# Side-chain requirements of a nanobody directed at a DUF982 protein

The surface covered by the binder was largely helical, with a short loop at one edge, and it mixed nonpolar side chains with acidic ones. It belonged to a DUF982 domain-containing protein from *Fererhizobium litorale*, and the binder was a nanobody of 112 residues.

Target sequence, possibly a single domain of the protein: MVLKVWDSPVVFVDGKGIETITSTSSALRYLIENWAPDCGPLHLMAREVCMDVLEDLADREDARAAFVAAIEELGGTLMQ

Starting nanobody: EVQLVESGGGLVQAGGSLRLSCVASGITVGSAILAWYRQPPGNERDWVATIYRSMTEYADSVKGRFTVSRDNAKNTLYLQMNSLEPEDTATYYCWDYVKEIWGQGTLVTVSS

All structures and binding outcomes described here were computed, not measured. Residues were numbered sequentially along each chain, without an antibody numbering scheme. A script chose the swaps, all in the binder, and each candidate was compared with the template, meaning the best design up to that point.

## The CDR2 loop and the target's Asp52

Once T50R+R53T+Y97F was introduced, the nanobody became a weaker predicted binder. In the template, its Thr50 lay against the target's Leu42 and Met45, its Arg53 formed a salt bridge with target Asp52, and its Tyr97 rested on target Ala69. The candidate could not be placed reliably on the target, and no single swap could be blamed.

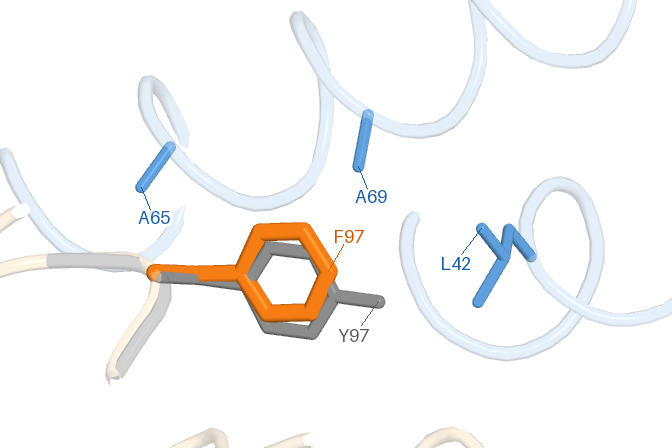
Y97F laid onto the template's pose near Leu42, Ala65 and Ala69, with the old side chain gray, the new one orange and target residues blue. The close-ups each come from a single predicted structure, whose polar contacts are dashed; the text counts only contacts that most of the models share.

R53L alone was expected to come out behind the template. Besides its salt bridge, the binder's Arg53 had donated a hydrogen bond to the backbone of target Leu57. A leucine side chain can do neither, which probably explained why the modelled complex became uncertain.

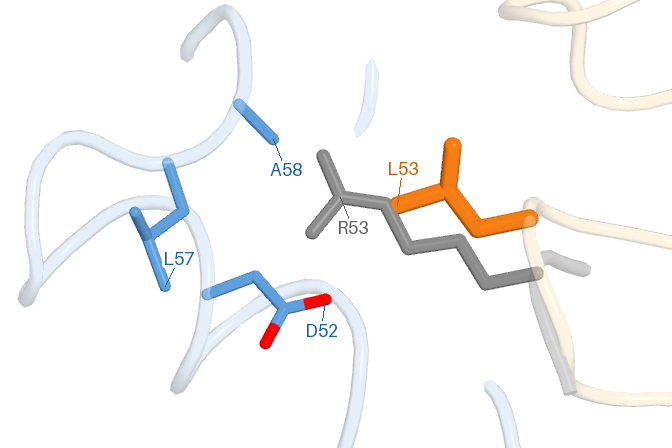
R53L beside the target's Asp52, Leu57 and Ala58.

Against the template, T50E+R53K likely lost on binding, and it gave no dependable model. Lysine kept the positive charge near target Asp52 but lacked arginine's broad hydrogen-bonding group, while glutamate brought a charge toward the nonpolar Leu42 and Met45 of the target. Either could have been costly.

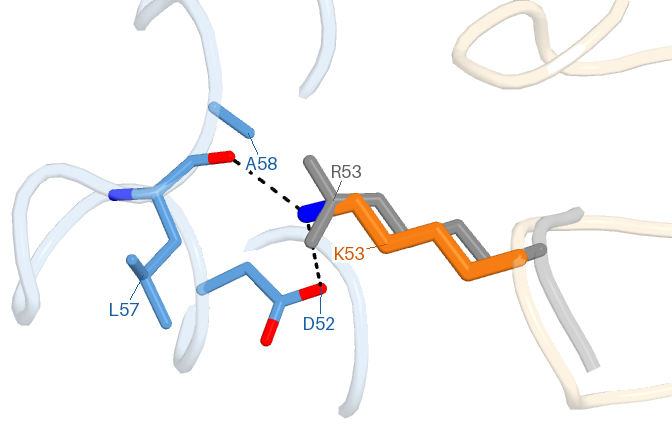
R53K with target residues Asp52, Leu57 and Ala58.

## Residues facing the target's Val49 and Asp62

The I33R variant, modelled with the target, was seemingly a weaker binder. The nanobody's Ile33, in CDR1, had touched the target's Val49 and Asp62. Arginine might in principle have paired with that aspartate, but no settled binding mode emerged, suggesting that nonpolar contact was more useful here.

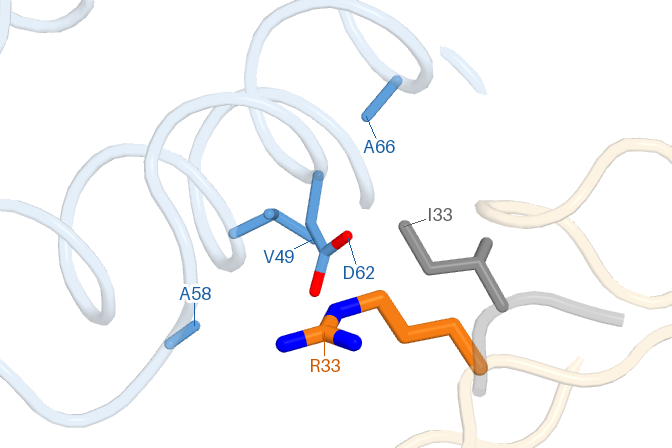
I33R among the target's Val49, Ala58, Asp62 and Ala66.

With Y52H+V98P in place, predicted binding weakened. The binder's Tyr52 had spanned target Met45, Glu48, Val49 and Asp52, hydrogen-bonding to the last, while its Val98 met target Asp62. Histidine shortened the first side chain and proline constrained the CDR3 backbone, but the unresolved complex left their effects inseparable.

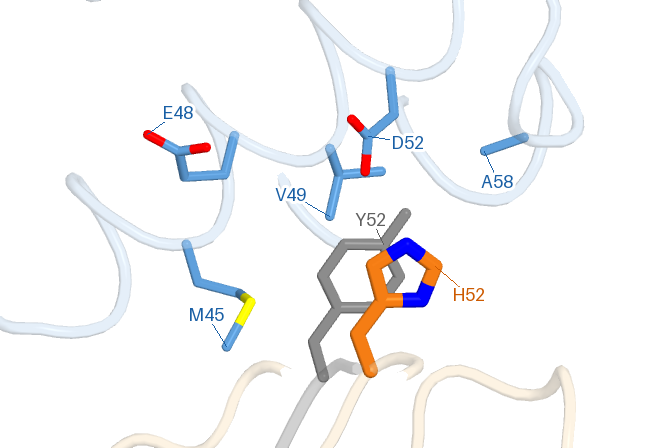
Y52H facing Met45, Glu48, Val49, Asp52 and Ala58 of the target.

V98I was predicted to fall behind the template. Isoleucine added just one carbon to the valine lying against target Asp62, yet the binder's position became uncertain. Space may have been limited, although the contacts did not establish this.

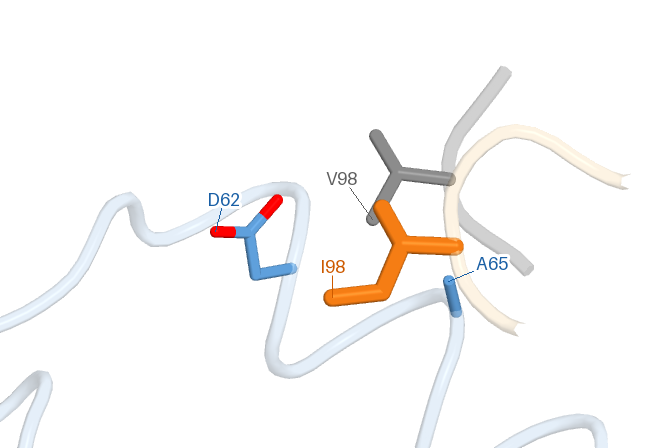
V98I next to the target's Asp62 and Ala65.

Relative to the template, I33V probably lost binding strength. The swap removed a carbon from the side chain that reached the target's Val49 and Asp62, and no trustworthy complex was obtained. The position appeared to need sufficient bulk as well as nonpolar character.

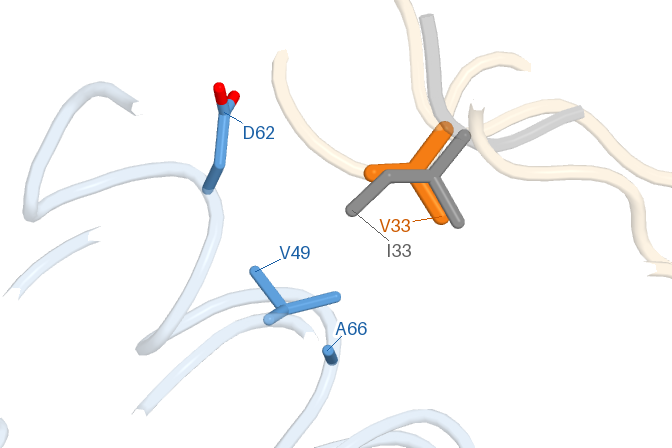
I33V with target Val49, Asp62 and Ala66.

In the model, the Y52F+Y58F+V98T candidate seemed a weaker binder and had no well-defined placement. It lacked the hydroxyl that had bonded to target Asp52, and set a polar threonine opposite target Asp62. The binder's Tyr58 had only grazed target Pro41, making that swap a less obvious suspect, though none was isolated.

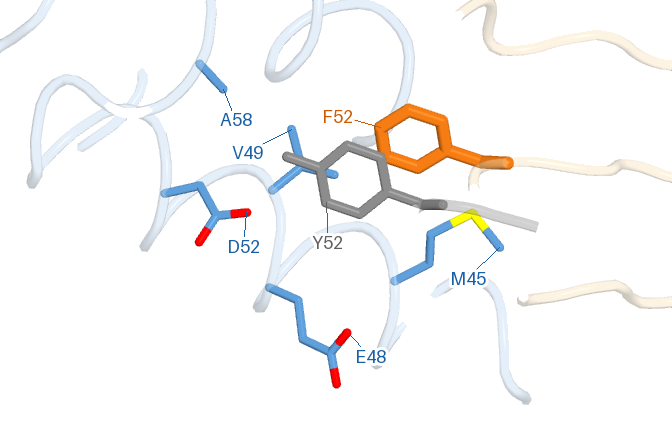
Y52F near the target's Met45, Glu48, Val49, Asp52 and Ala58.

Introducing Y52R lowered the predicted affinity. The target's Glu48 and Asp52 offered possible partners for arginine, but no convincing arrangement was found. The tyrosine had also covered target Met45 and Val49, a role for which a flexible, charged side chain was presumably ill suited.

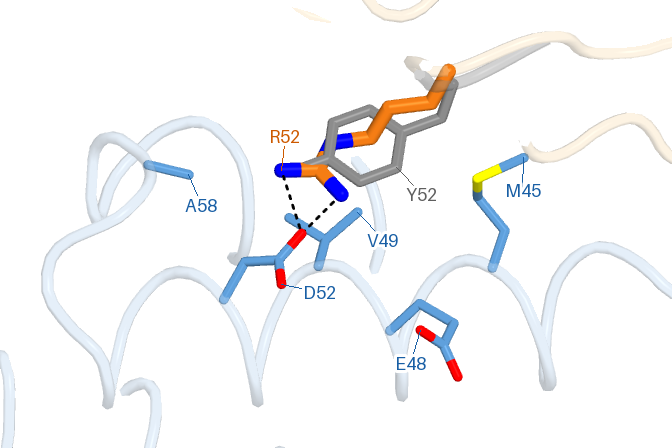
Y52R opposite target Met45, Glu48, Val49, Asp52 and Ala58.

## The helical face around the target's Met45

E57W was predicted to come out far ahead of the template. The binder's Glu57 had lain against the target's Pro41 and Met45, and tryptophan touched the same residues. The gain plausibly came from covering them with a broad ring while removing a negative charge from the vicinity of an acidic target. Elsewhere, the binder's Ile33 gained contact with target Met45, its Tyr52 drew away from target Met45 and Glu48, and its Met55 left target Leu44. This candidate became the template.

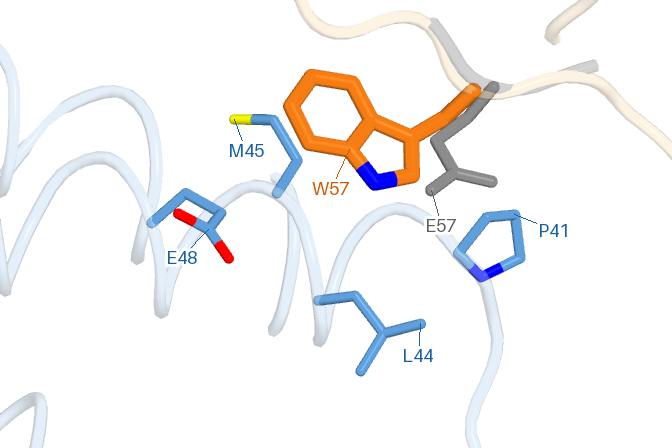
E57W with the target's Pro41, Leu44, Met45 and Glu48.

Against this new template, T50Y+Y97L+V98T likely lost on binding. The binder's Tyr50 reached target Leu42 as well as Met45, and its Leu97 met target Ala65 as well as Ala69. Its Thr98 hydrogen-bonded to target Asp62, where valine had leaned on Asp62 and Ala65. However, the framework residue Trp47 lost touch with target Leu42, so the new contacts may have come at the expense of a better existing fit.

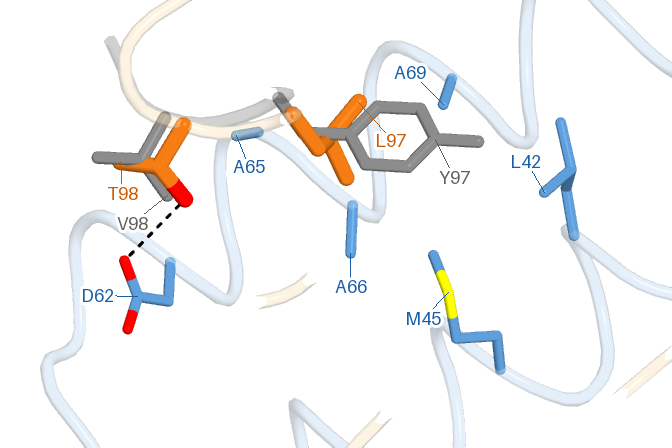
Y97L and V98T beside target Leu42, Met45, Asp62, Ala65, Ala66 and Ala69.

The modelled Y52N+W57I variant appeared to be a much weaker binder, with no reliable position on the target. Both aromatic rings gave way to smaller groups, one having met target Val49 and Asp52, the other target Pro41 and Met45. Losing the tryptophan probably contributed, given its earlier effect, but the asparagine could have shared the blame.

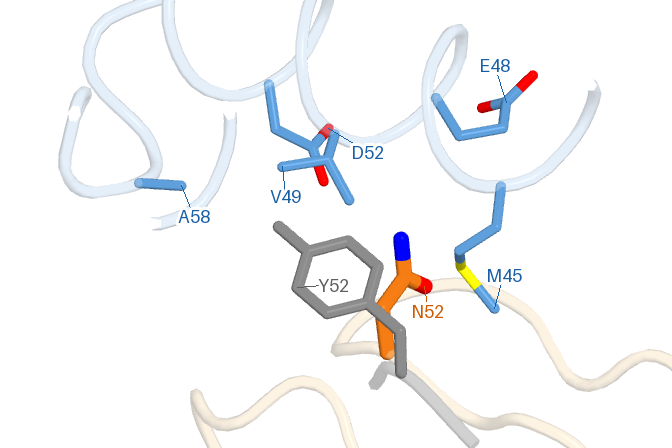
Y52N near Met45, Glu48, Val49, Asp52 and Ala58 of the target.

Once M55R was introduced, the nanobody was expected to bind less tightly. Arginine preserved methionine's contact with target Glu48 and formed salt bridges to both Glu48 and Asp52. Meanwhile, the binder's Tyr52 moved from target Asp52 to Ala58 and Asp62, hydrogen-bonding to the latter, and its Ile33 lost target Val49. In this setting, the new charge pairs apparently did not repay the rearrangement.

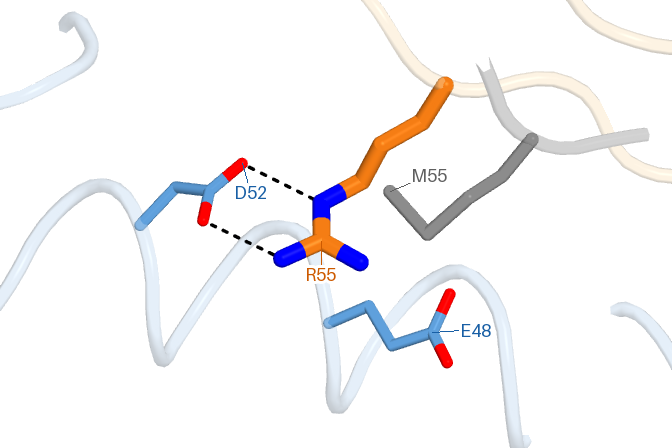
M55R with the target's Glu48 and Asp52.

I33V, now tested on the tryptophan-bearing template, was predicted to finish far behind it. The binder's Ile33 by then touched the target's Met45, Val49 and Asp62, and shortening it again left the complex poorly defined. Trp57 evidently could not make up for lost bulk in CDR1.

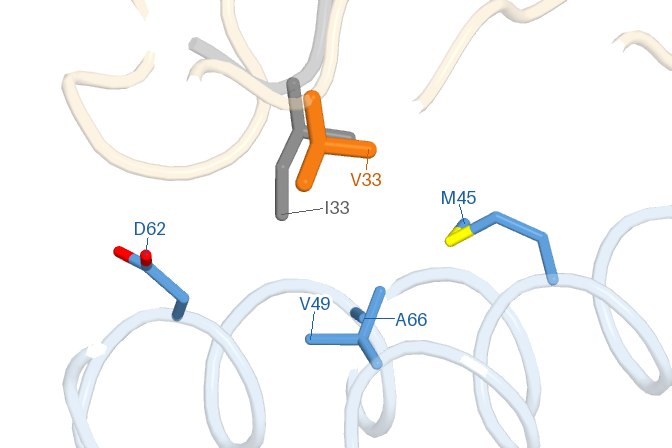
I33V among target Met45, Val49, Asp62 and Ala66.

## CDR3 and the neighbouring loops

Compared with the template, V98R likely suffered a large loss of affinity. The binder's Val98 had sat against target Asp62 and Ala65, and arginine yielded no credible complex despite the nearby acid. As with isoleucine, a larger side chain may have been hard to accommodate.

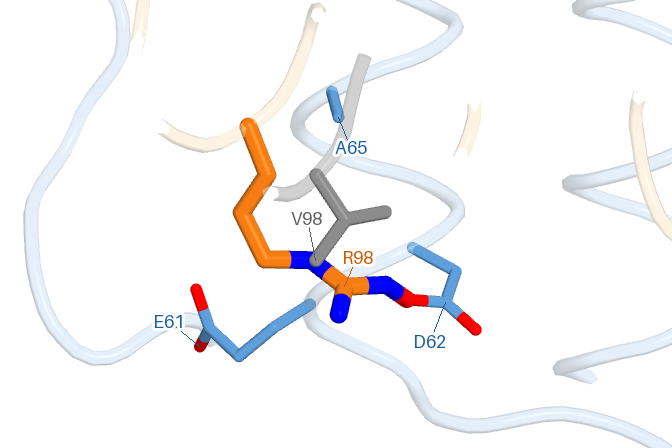
V98R near the target's Glu61, Asp62 and Ala65.

The Y97V variant was seemingly a far weaker binder when modelled, and its placement was unclear. The binder's Tyr97 had rested on target Ala69, whose small side chain leaves room for a ring to lie close to the helix. Valine was probably too short to cover that surface.

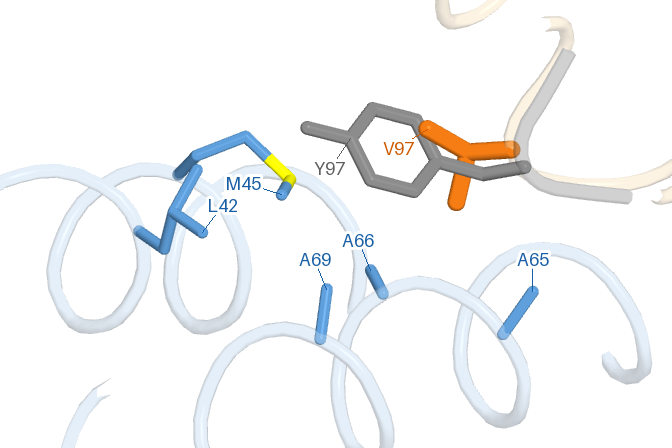
Y97V facing target Leu42, Met45, Ala65, Ala66 and Ala69.

With Y52Q+M55Y+Y97S, predicted binding became much weaker. The swaps removed the tyrosines that had contacted target Val49, Asp52 and Ala69, and placed a rigid ring where methionine had met target Glu48. No dependable structure was available to separate these effects, although the result was consistent with that of the valine at binder position 97.

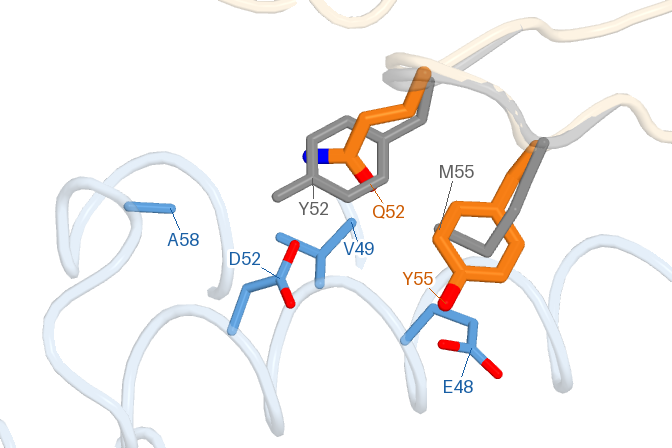
Y52Q and M55Y laid onto the template's pose, with the target's Glu48, Val49, Asp52 and Ala58.

I33F+E100R was expected to come out ahead of the template. The binder's Phe33 kept the contacts with target Met45 and Asp62, gave up Val49, and extended to Ala65 and Ala66. Its Glu100 had had no lasting partner, whereas Arg100 formed a salt bridge with target Glu72. Wider nonpolar coverage and a complementary charge were both plausible benefits, and neither was tested alone. In CDR2, Arg53 lost its salt bridge with target Asp52, and Tyr52 shifted from that residue to target Ala58 and Asp62, hydrogen-bonding to Asp62. Both swaps were carried into the template.

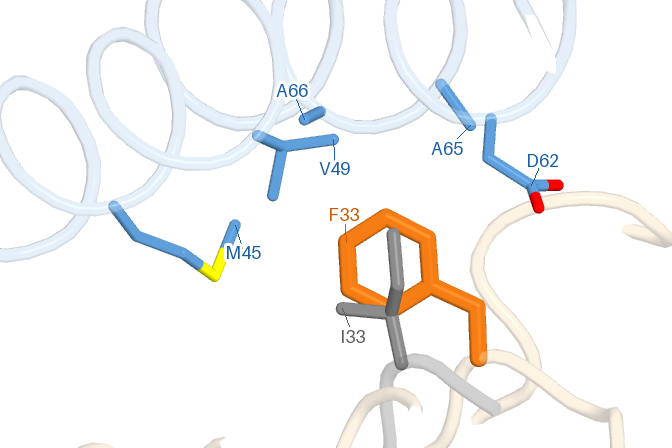
I33F with the target's Met45, Val49, Asp62, Ala65 and Ala66.

Against that template, Y52L+M55R+Y97F likely won on binding. The binder's Leu52 still touched target Val49 and Asp62, without tyrosine's hydrogen bond or its contact with Ala58. Its Met55 had hardly reached target Asp52, but Arg55 lay against it and formed a salt bridge. Its Phe97 retained target Ala69 and added Met45, while its Arg53 lost the hydrogen bond to the backbone of target Leu57.

M55R had been unfavorable alone, and may have fitted better now that the binder's Tyr52 and Arg53 had already released target Asp52. Credit could not be divided among the three swaps, all of which were kept.

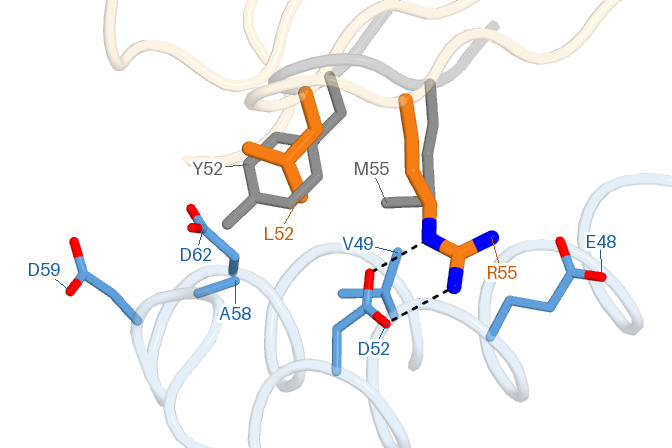
Y52L and M55R beside target Glu48, Val49, Asp52, Ala58, Asp59 and Asp62.

## The assembled interface

The best design overall carried I33F+Y52L+M55R+E57W+Y97F+E100R. It was predicted to bind far better than the starting nanobody, and its interface was modelled with confidence.

Final sequence: EVQLVESGGGLVQAGGSLRLSCVASGITVGSAFLAWYRQPPGNERDWVATILRSRTWYADSVKGRFTVSRDNAKNTLYLQMNSLEPEDTATYYCWDFVKRIWGQGTLVTVSS

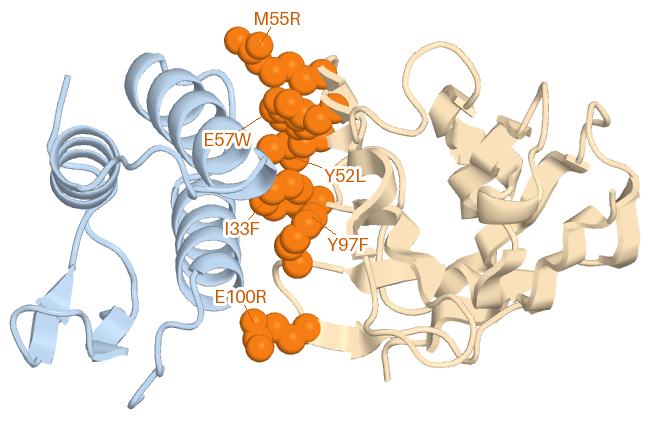
The whole final complex, with the target pale blue, the binder pale orange and side chains that differ from the start shown as orange spheres.

The predictions favored a nonpolar core built around the target's Met45, which in the final model was met by the binder's Phe33, Thr50, Trp57 and Phe97. Tryptophan at binder position 57 was the only swap shown to help on its own, and it ultimately also touched target Val49 and hydrogen-bonded to Glu48. Binder positions 33 and 97 suited large hydrophobic side chains over the target's Ala65, Ala66 and Ala69. Position 52 accepted tyrosine or, alongside other swaps, leucine against target Val49, while the binder's Trp47 covered target Pro41 and Leu42.

Around this core, the models favored arginines paired with the target's acids: binder Arg53 with Asp59, Arg55 with Asp52, and Arg100 with Glu72. The value of Arg55 appeared to depend on its neighbours, and positive charge was no general remedy, since arginine alone at binder position 33, 52 or 98 weakened predicted binding. The predictions also argued against shrinking position 33 or 97 to valine, putting leucine in place of Arg53, or enlarging Val98. Thr50 was changed only in unfavorable combinations, which gave no reason to replace it.